# Mutating a minibinder against a bacterial GntR family regulator

The target was a bacterial transcriptional regulator of the GntR family, possibly a single domain of the full protein, and the binder was a 69-residue helical minibinder.

Target sequence: MKLMQNSGVPIYQQIADSFKTDILAGRYEQGEFLPSIRGLAKDLKISVITTMKAYEQLADEGLITAAQGKGFYVNAQDSEMIKEQHLRKVEESLTDAIAAAEVAGISNDELKGMLEALLEVDK

Starting binder sequence: SPMQDRVRRILEPAAREAYELARTAKRQGDPAGVKAQKNVMFAVHAIGQENGVDLQDLLLALFEALERV

Computed backbone of the complex, before any changes:
């Protein structure tokens, strides 16, 4: 996990987003424990409180559950949450492409044509 | 520094009050109240960091005490 001090995104949010991506991608099994808050804070060289805030956010979103004395484990994944994350990723990628097209002076019609061509390549 | 000492004198009581409110909320079965006060404790930590005041040991002790409630 890479943390970016000057990204405009708070460190705790970057940690939460990274774990959310991994959980919804199936990199953690249901019931699997995440790294301990203290261990992760030590490895990332950040405050334990910052790591705790990240895990609290994941728990608030229903992705993990606190087991007293054992840490945090990954919940069963909701298919609607997985679908929503994939849709958000598509939206973000399209937004980035639109921004790059504006900088390059590519018209909306040209951009639509580029997308259509790309969709044909992997058929 | 005198400014950091002043900030600490404000932030430590705020952290302890948030803990007492969270403890009360937890005993009453009010998870929304617990969450609200834990968010205050996180904010106190962030304000401390911005002002060069390290509150980690205090806040860890308070969070651990809250877990045992």
């Amino acid at each position: 996990m890479k943390l970016m001090q000057n990204s405009g995104v708070p460190i705790y949010q970057q940690i939460a987003d990274s774990f959310k991506t991994d959980i919804l991608a199936g990199r953690y099994e249901q019931g699997e424990f995440l790294p301990s808050i203290r261990g992760l804070a030590k490895d990332l060289k950040i405050s334990v409180i910052t790591t705790m805030k990240a895990y609290e956010q994941l728990a608030d979103e229903g992705l993990i559950t606190a087991a007293q004395g054992k840490g945090f484990y990954v919940n069963a994944q909701d298919s609607e949450m997985i679908k929503e994350q994939h849709l958000r990723k598509v939206e973000e990628s399209l937004t980035d492409a639109i921004a790059a097209a504006e900088v390059a002076g590519i018209s909306n019609d040209e951009l639509k044509g580029m997308l259509e061509a790309l969709l044909e390549v992997d058929k | 520094s005198p400014m950091q000492d002043r900030v600490r004198r404000i932030l430590e009581p705020a952290a302890r009050e948030a803990y007492e409110l969270a403890r009360t909320a937890k005993r009453q079965g009010d998870p929304a109240g617990v969450k609200a006060q834990k968010n205050v404790m996180f904010a106190v930590h962030a304000i401390g960091q911005e002002n060069g005041v390290d509150l980690q040991d205090l806040l860890l002790a308070l969070f651990e005490a809250l877990e045992r409630v």

The site was mostly helical, with a hydrophobic patch formed by target V48, I49 and M52. Around it lay the target's polar S47 and charged R38, K53, E56 and D60. The starting binder met this surface with K35, K38, F42 and H45 from helix 2, and Q56, L59, L60, F63 and E64 from helix 3.

A script chose the mutations, making each variant from the best design so far, called the template. The structures and binding effects described here may be plausible, but all were computed and none measured.

## 1. L58F

Binder L58, on helix 3, made no lasting contact with the target. Changing it to phenylalanine was computed to be favorable, and the variant became the template. F58 did not engage the target either, so the contacts leave this gain unexplained.

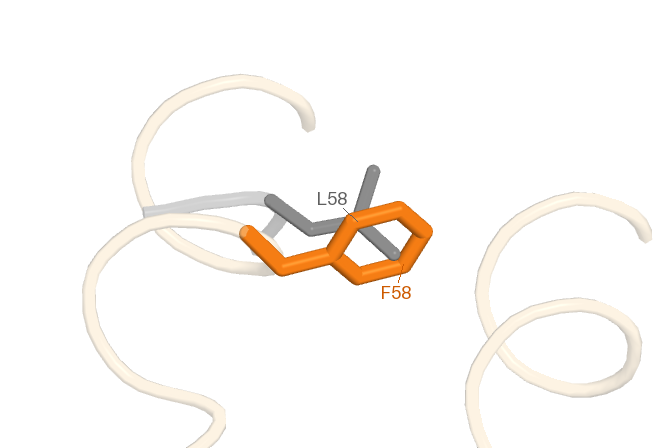
L58F, with the old side chain in gray and the new in orange; target residues, blue in these close-ups, are too distant to appear here. In every panel, a dashed line is a polar contact in that particular model; some don't hold up in repeat predictions, and the text doesn't count them.

## 2. F42R/H45L

On binder helix 2, F42 lay against target I49, M52, K53 and E56, while H45 hydrogen-bonded to target S47 and touched I49. The double mutation scored far below the template and was dropped. The binder could no longer be placed reliably. Losing the broad phenyl ring, the hydrogen bond or both could have been responsible.

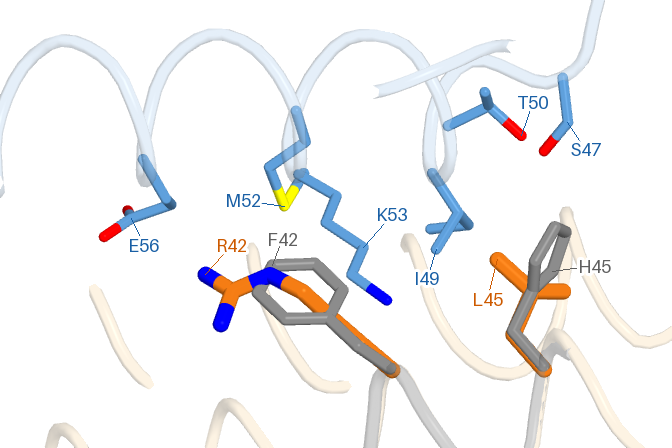
F42R/H45L, overlaid on the template's pose, with target S47, I49, T50, M52, K53 and E56.

## 3. F63R

Binder F63, on helix 3, covered target I49 and M52. With arginine there, the design was predicted to bind far more weakly and was set aside. Its position on the target became uncertain, probably because a charged group is costly to bury against two hydrophobic side chains.

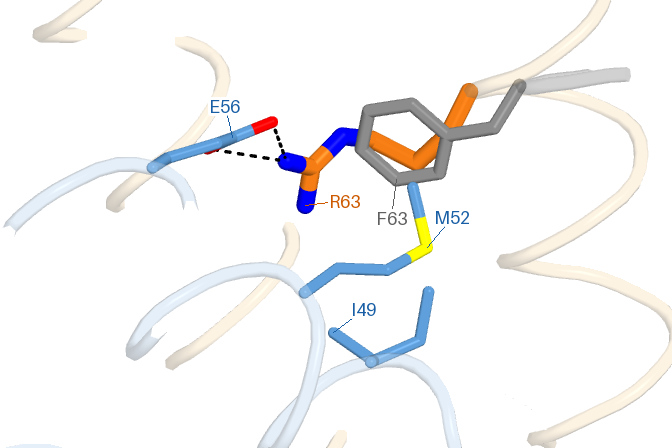
F63R beside target I49, M52 and E56.

## 4. H45Y/L60W

Binder H45 contacted target S47 and I49, and binder L60, on helix 3, rested on target V48 and I49. Together, the mutations were computed to be unfavorable, so the template stayed.

Y45 kept a hydrogen bond to target S47 and touched I49, while W60 reached target I37, R38, V48 and M52. Binder E67 gained a hydrogen bond to the backbone of target G69, but binder E64 lost its salt bridge to target R38. This variant alone could not show which larger ring carried the cost.

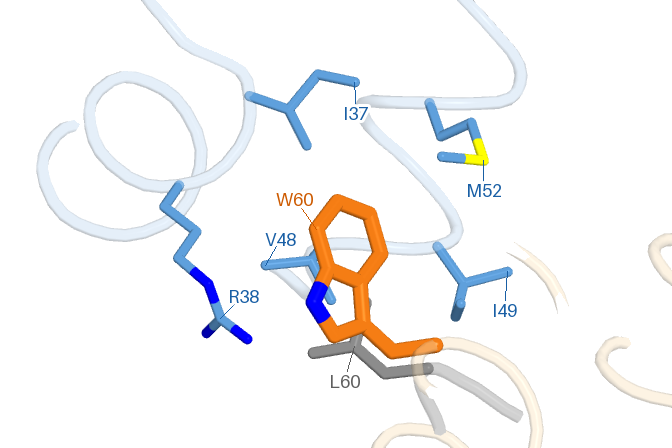
L60W among target I37, R38, V48, I49 and M52.

## 5. K35G/F42M

On helix 2, binder K35 formed a salt bridge with target D60, and F42 spanned the target helix from I49 to E56. This pair scored far below the template and was discarded. No dependable binding arrangement emerged. Glycine removes the charge and can loosen a helix, while methionine lacks a flat aromatic face, so either may have contributed.

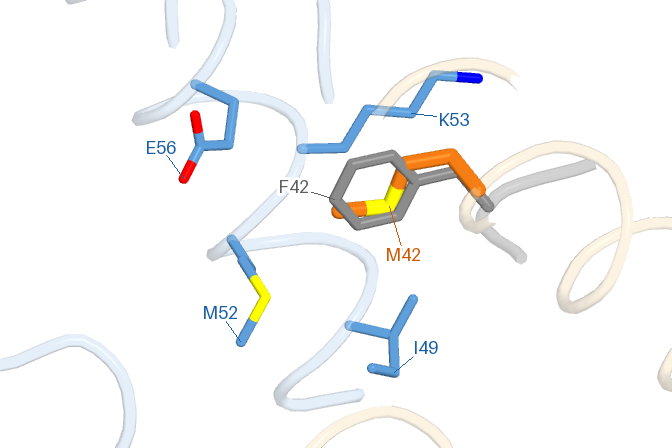
F42M with target I49, M52, K53 and E56.

## 6. A46G/L60W

Binder A46, on helix 2, had no persistent target contact, while L60 still sat on target V48 and I49. The variant was predicted to bind more tightly, and both mutations entered the template.

G46 likewise made no regular contact, but W60 spread across target I37, R38, V48, I49 and M52. That wider coverage may have outweighed two losses: the hydrogen bond from binder Q56 to target S47, and the salt bridge from binder E64 to target R38. The contrast with variant 4 suggests that the accompanying mutation mattered, whether H45Y hurt, A46G helped or both.

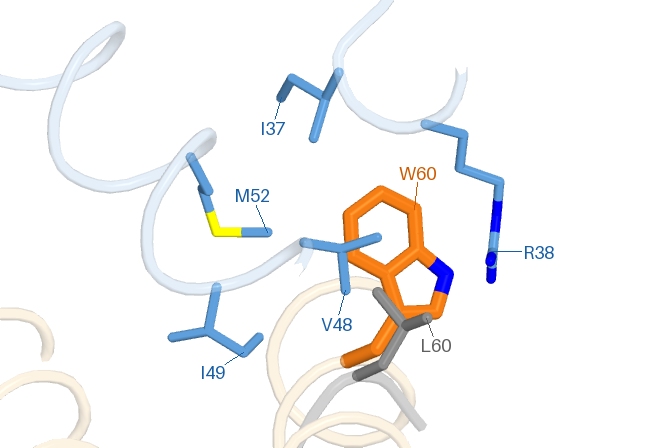
L60W, here made alongside A46G, with target I37, R38, V48, I49 and M52.

## 7. H45I

Binder H45 still hydrogen-bonded to target S47 and leaned on I49. Isoleucine was computed to be strongly unfavorable, and histidine stayed. The modelled complex became unreliable, perhaps because a branched hydrocarbon offers nothing to a serine hydroxyl.

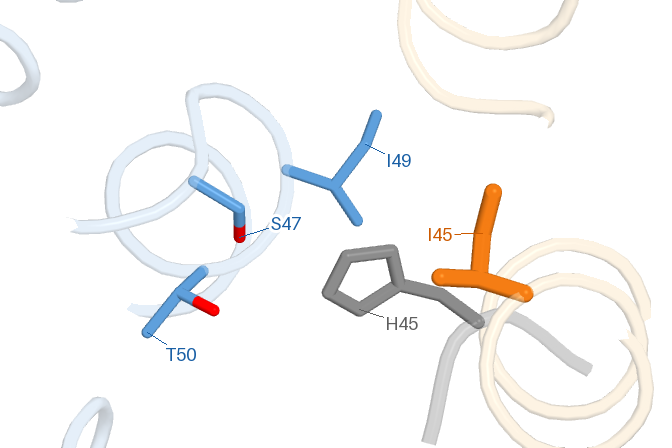
H45I near target S47, I49 and T50.

## 8. Q56R/E67A

On helix 3, binder Q56 touched target S47 and V48 and hydrogen-bonded to the V48 backbone, whereas binder E67 only grazed target Q68. Predicted binding was far weaker, and neither mutation was kept. The variant had no well-defined placement. Arginine may fit poorly against that backbone, though its effect was not separated from that of E67A.

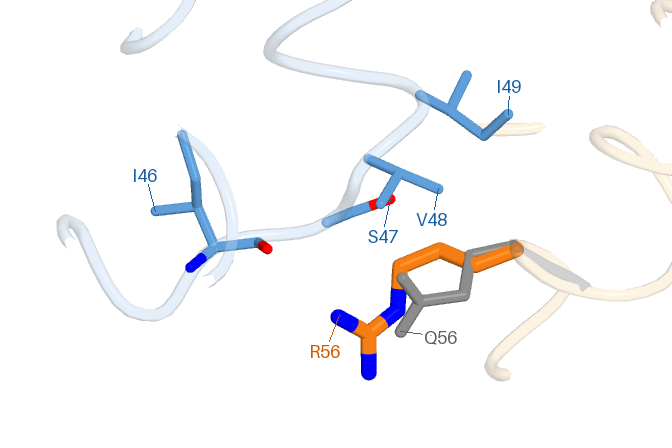
Q56R, overlaid on the template's pose, with target I46, S47, V48 and I49.

## 9. Q56D

Binder Q56, which touched target S47 and bonded to the V48 backbone, was shortened to aspartate. This scored above the template and was carried forward.

D56 kept the backbone bond, restored the hydrogen bond to target S47 and nestled against S47, V48 and I49. A compact carboxylate is a good acceptor for hydroxyls and for the exposed backbone NH groups where a helix begins, which likely suited this spot.

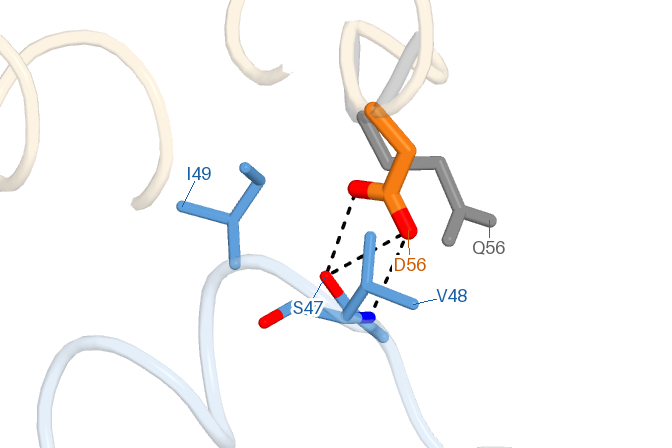
Q56D beside target S47, V48 and I49.

## 10. D56N

Binder D56, bonded to both target S47 and the V48 backbone, was exchanged for its neutral counterpart, asparagine. The change was computed to be unfavorable, so aspartate remained. N56 held only the bond to target S47. Since the two side chains are nearly the same size, the charge or the second acceptor oxygen probably made the difference.

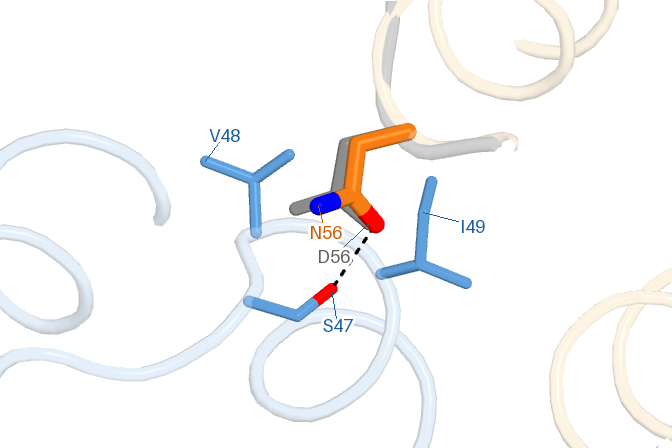
D56N with target S47, V48 and I49.

## 11. K35R/F42R

Binder K35 paired with target D60, and F42 covered target I49, M52, K53 and E56. With arginine at both positions, the variant was predicted to bind much more weakly and was rejected. It could not be positioned with confidence, like the earlier variants lacking F42. That pattern points toward the ring, although F42 was never mutated alone.

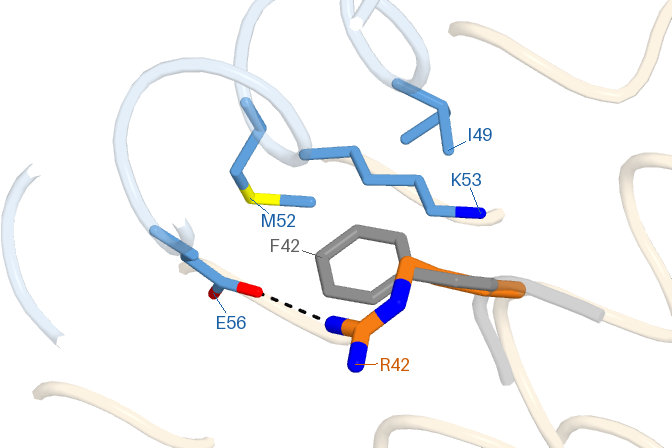
F42R against target I49, M52, K53 and E56.

## 12. W60A

Binder W60 stretched over target I37, R38, V48, I49 and M52. Trimming it to alanine scored below the template, which was retained. A60 only brushed target R38 and I49, and binder D56 lost its contacts with target V48 and I49, including the backbone bond. The large ring therefore seemed both to cover the patch and to help seat its neighbor.

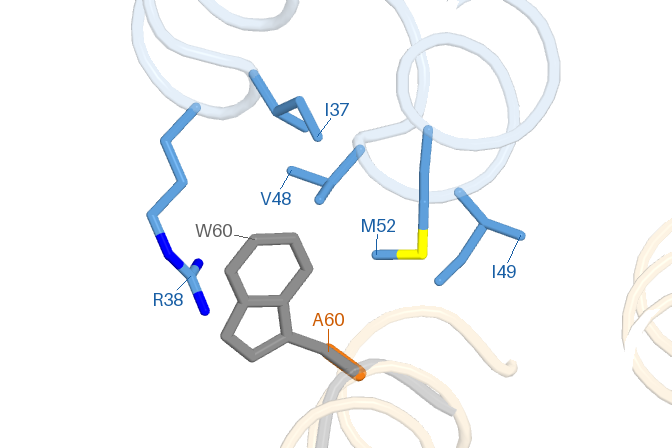
W60A among target I37, R38, V48, I49 and M52.

## 13. K38H/W60E

Binder K38, on helix 2, made a salt bridge to target E56, while W60 lay over the hydrophobic patch. The combination was computed to be unfavorable and was not adopted.

H38 hydrogen-bonded to target E56. Binder E60 touched target V48 and I49, and both it and binder E64 formed salt bridges with target R38. However, binder D56 lost the same contacts as with W60A. The new charge pairs apparently did not make up for what the two mutations removed.

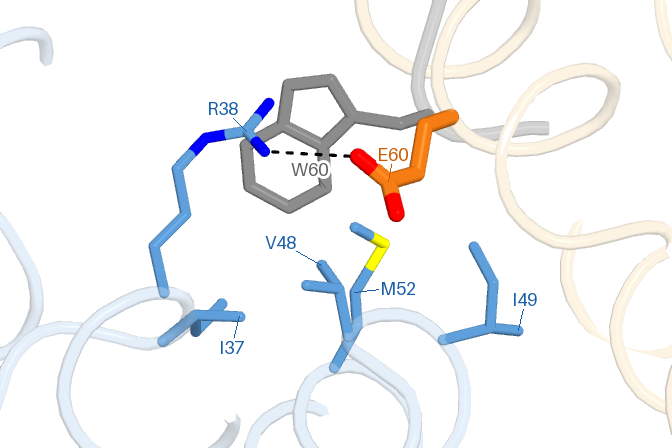
W60E with target I37, R38, V48, I49 and M52.

## 14. H45T

Threonine replaced binder H45, the partner of target S47 and I49. The variant scored far below the template and went no further. Its binding geometry was unresolved. Threonine can form hydrogen bonds, but it may be too short to reach target S47 from here.

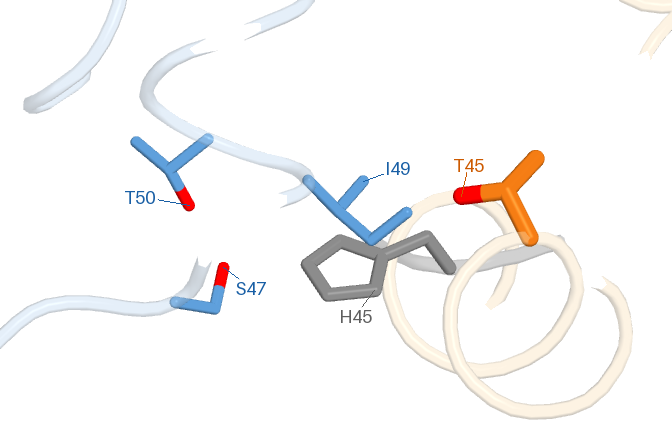
H45T near target S47, I49 and T50.

## 15. K35R

Binder K35 lay against target D60 and formed a salt bridge with it. Arginine left predicted binding about the same, and the template kept lysine. R35 made the same contacts, suggesting that either positive residue serves. This also implicates F42R as the main cause of the drop in variant 11.

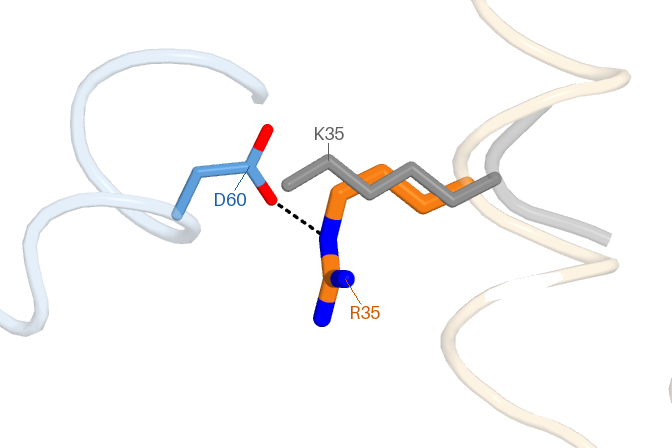
K35R beside target D60.

## 16. H45F

Binder H45, bonded to target S47 and resting on I49, was changed to phenylalanine. The mutation was computed to be strongly unfavorable and was left out. F45 touched both target residues but made no hydrogen bond, the binder shifted, and its D56 lost contact with target I49. A ring alone was apparently not enough without a polar group for the serine.

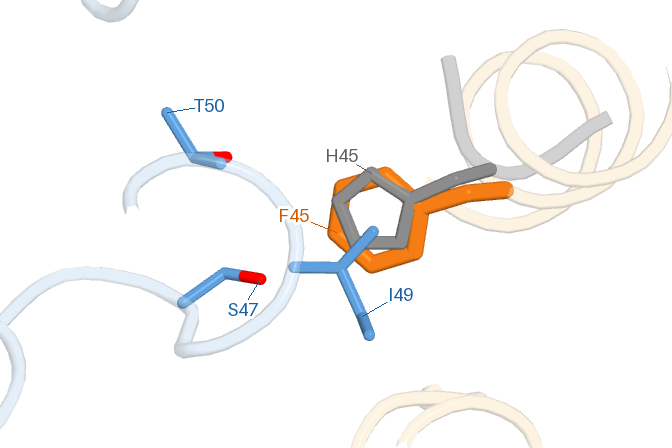
H45F with target S47, I49 and T50.

## 17. F63V

Binder F63, which bridged target I49 and M52, was reduced to valine. The design was predicted to bind far more weakly, leaving the template in place.

V63 reached only target M52. Binder K38 gained a contact with that methionine, but binder D56 and E67 lost theirs with target I49 and Q68, respectively. Together with F63R, this suggests that the position needs both bulk and hydrophobic character.

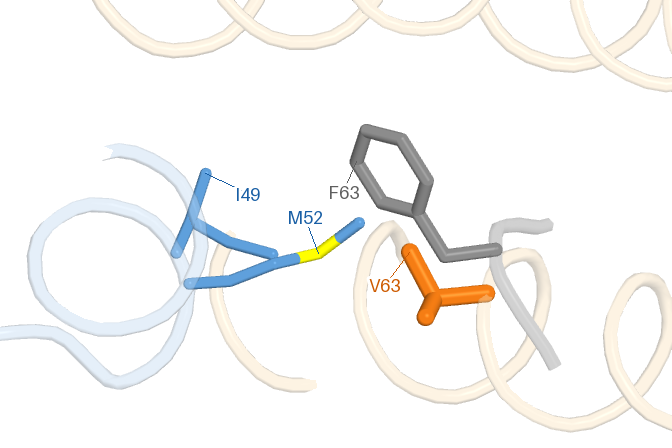
F63V beside target I49 and M52.

## The final design

The best design carried A46G/Q56D/L58F/L60W. It scored far above the starting binder, and its interface was predicted with confidence.

Final binder sequence: SPMQDRVRRILEPAAREAYELARTAKRQGDPAGVKAQKNVMFAVHGIGQENGVDLDDFLWALFEALERV

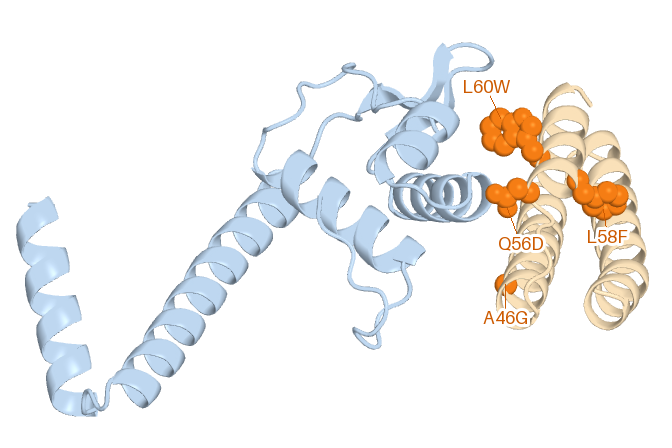
The final complex, with the target in pale blue, the binder in pale orange and side chains that differ from the start as orange spheres.

## What this target wants from a binder

The predictions favored large aromatic side chains over the target's V48, I49 and M52 patch: binder F42, W60 and F63, accompanied by L59. They also favored specific polar partners beside it, with binder H45 bonding to target S47 and binder D56 bonding to both S47 and the V48 backbone.

At the rim, binder K35 and K38 paired with target D60 and E56, and arginine did about as well at binder position 35. Binder Q49 hydrogen-bonded to target T50, though its importance went untested. Binder F58 helped for reasons the contacts did not reveal, and the role of G46 was never isolated.

The predictions argued against shrinking the aromatic residues or replacing them with charged ones. They also disfavored short or nonpolar side chains at binder position 45, and giving up the aspartate at binder position 56.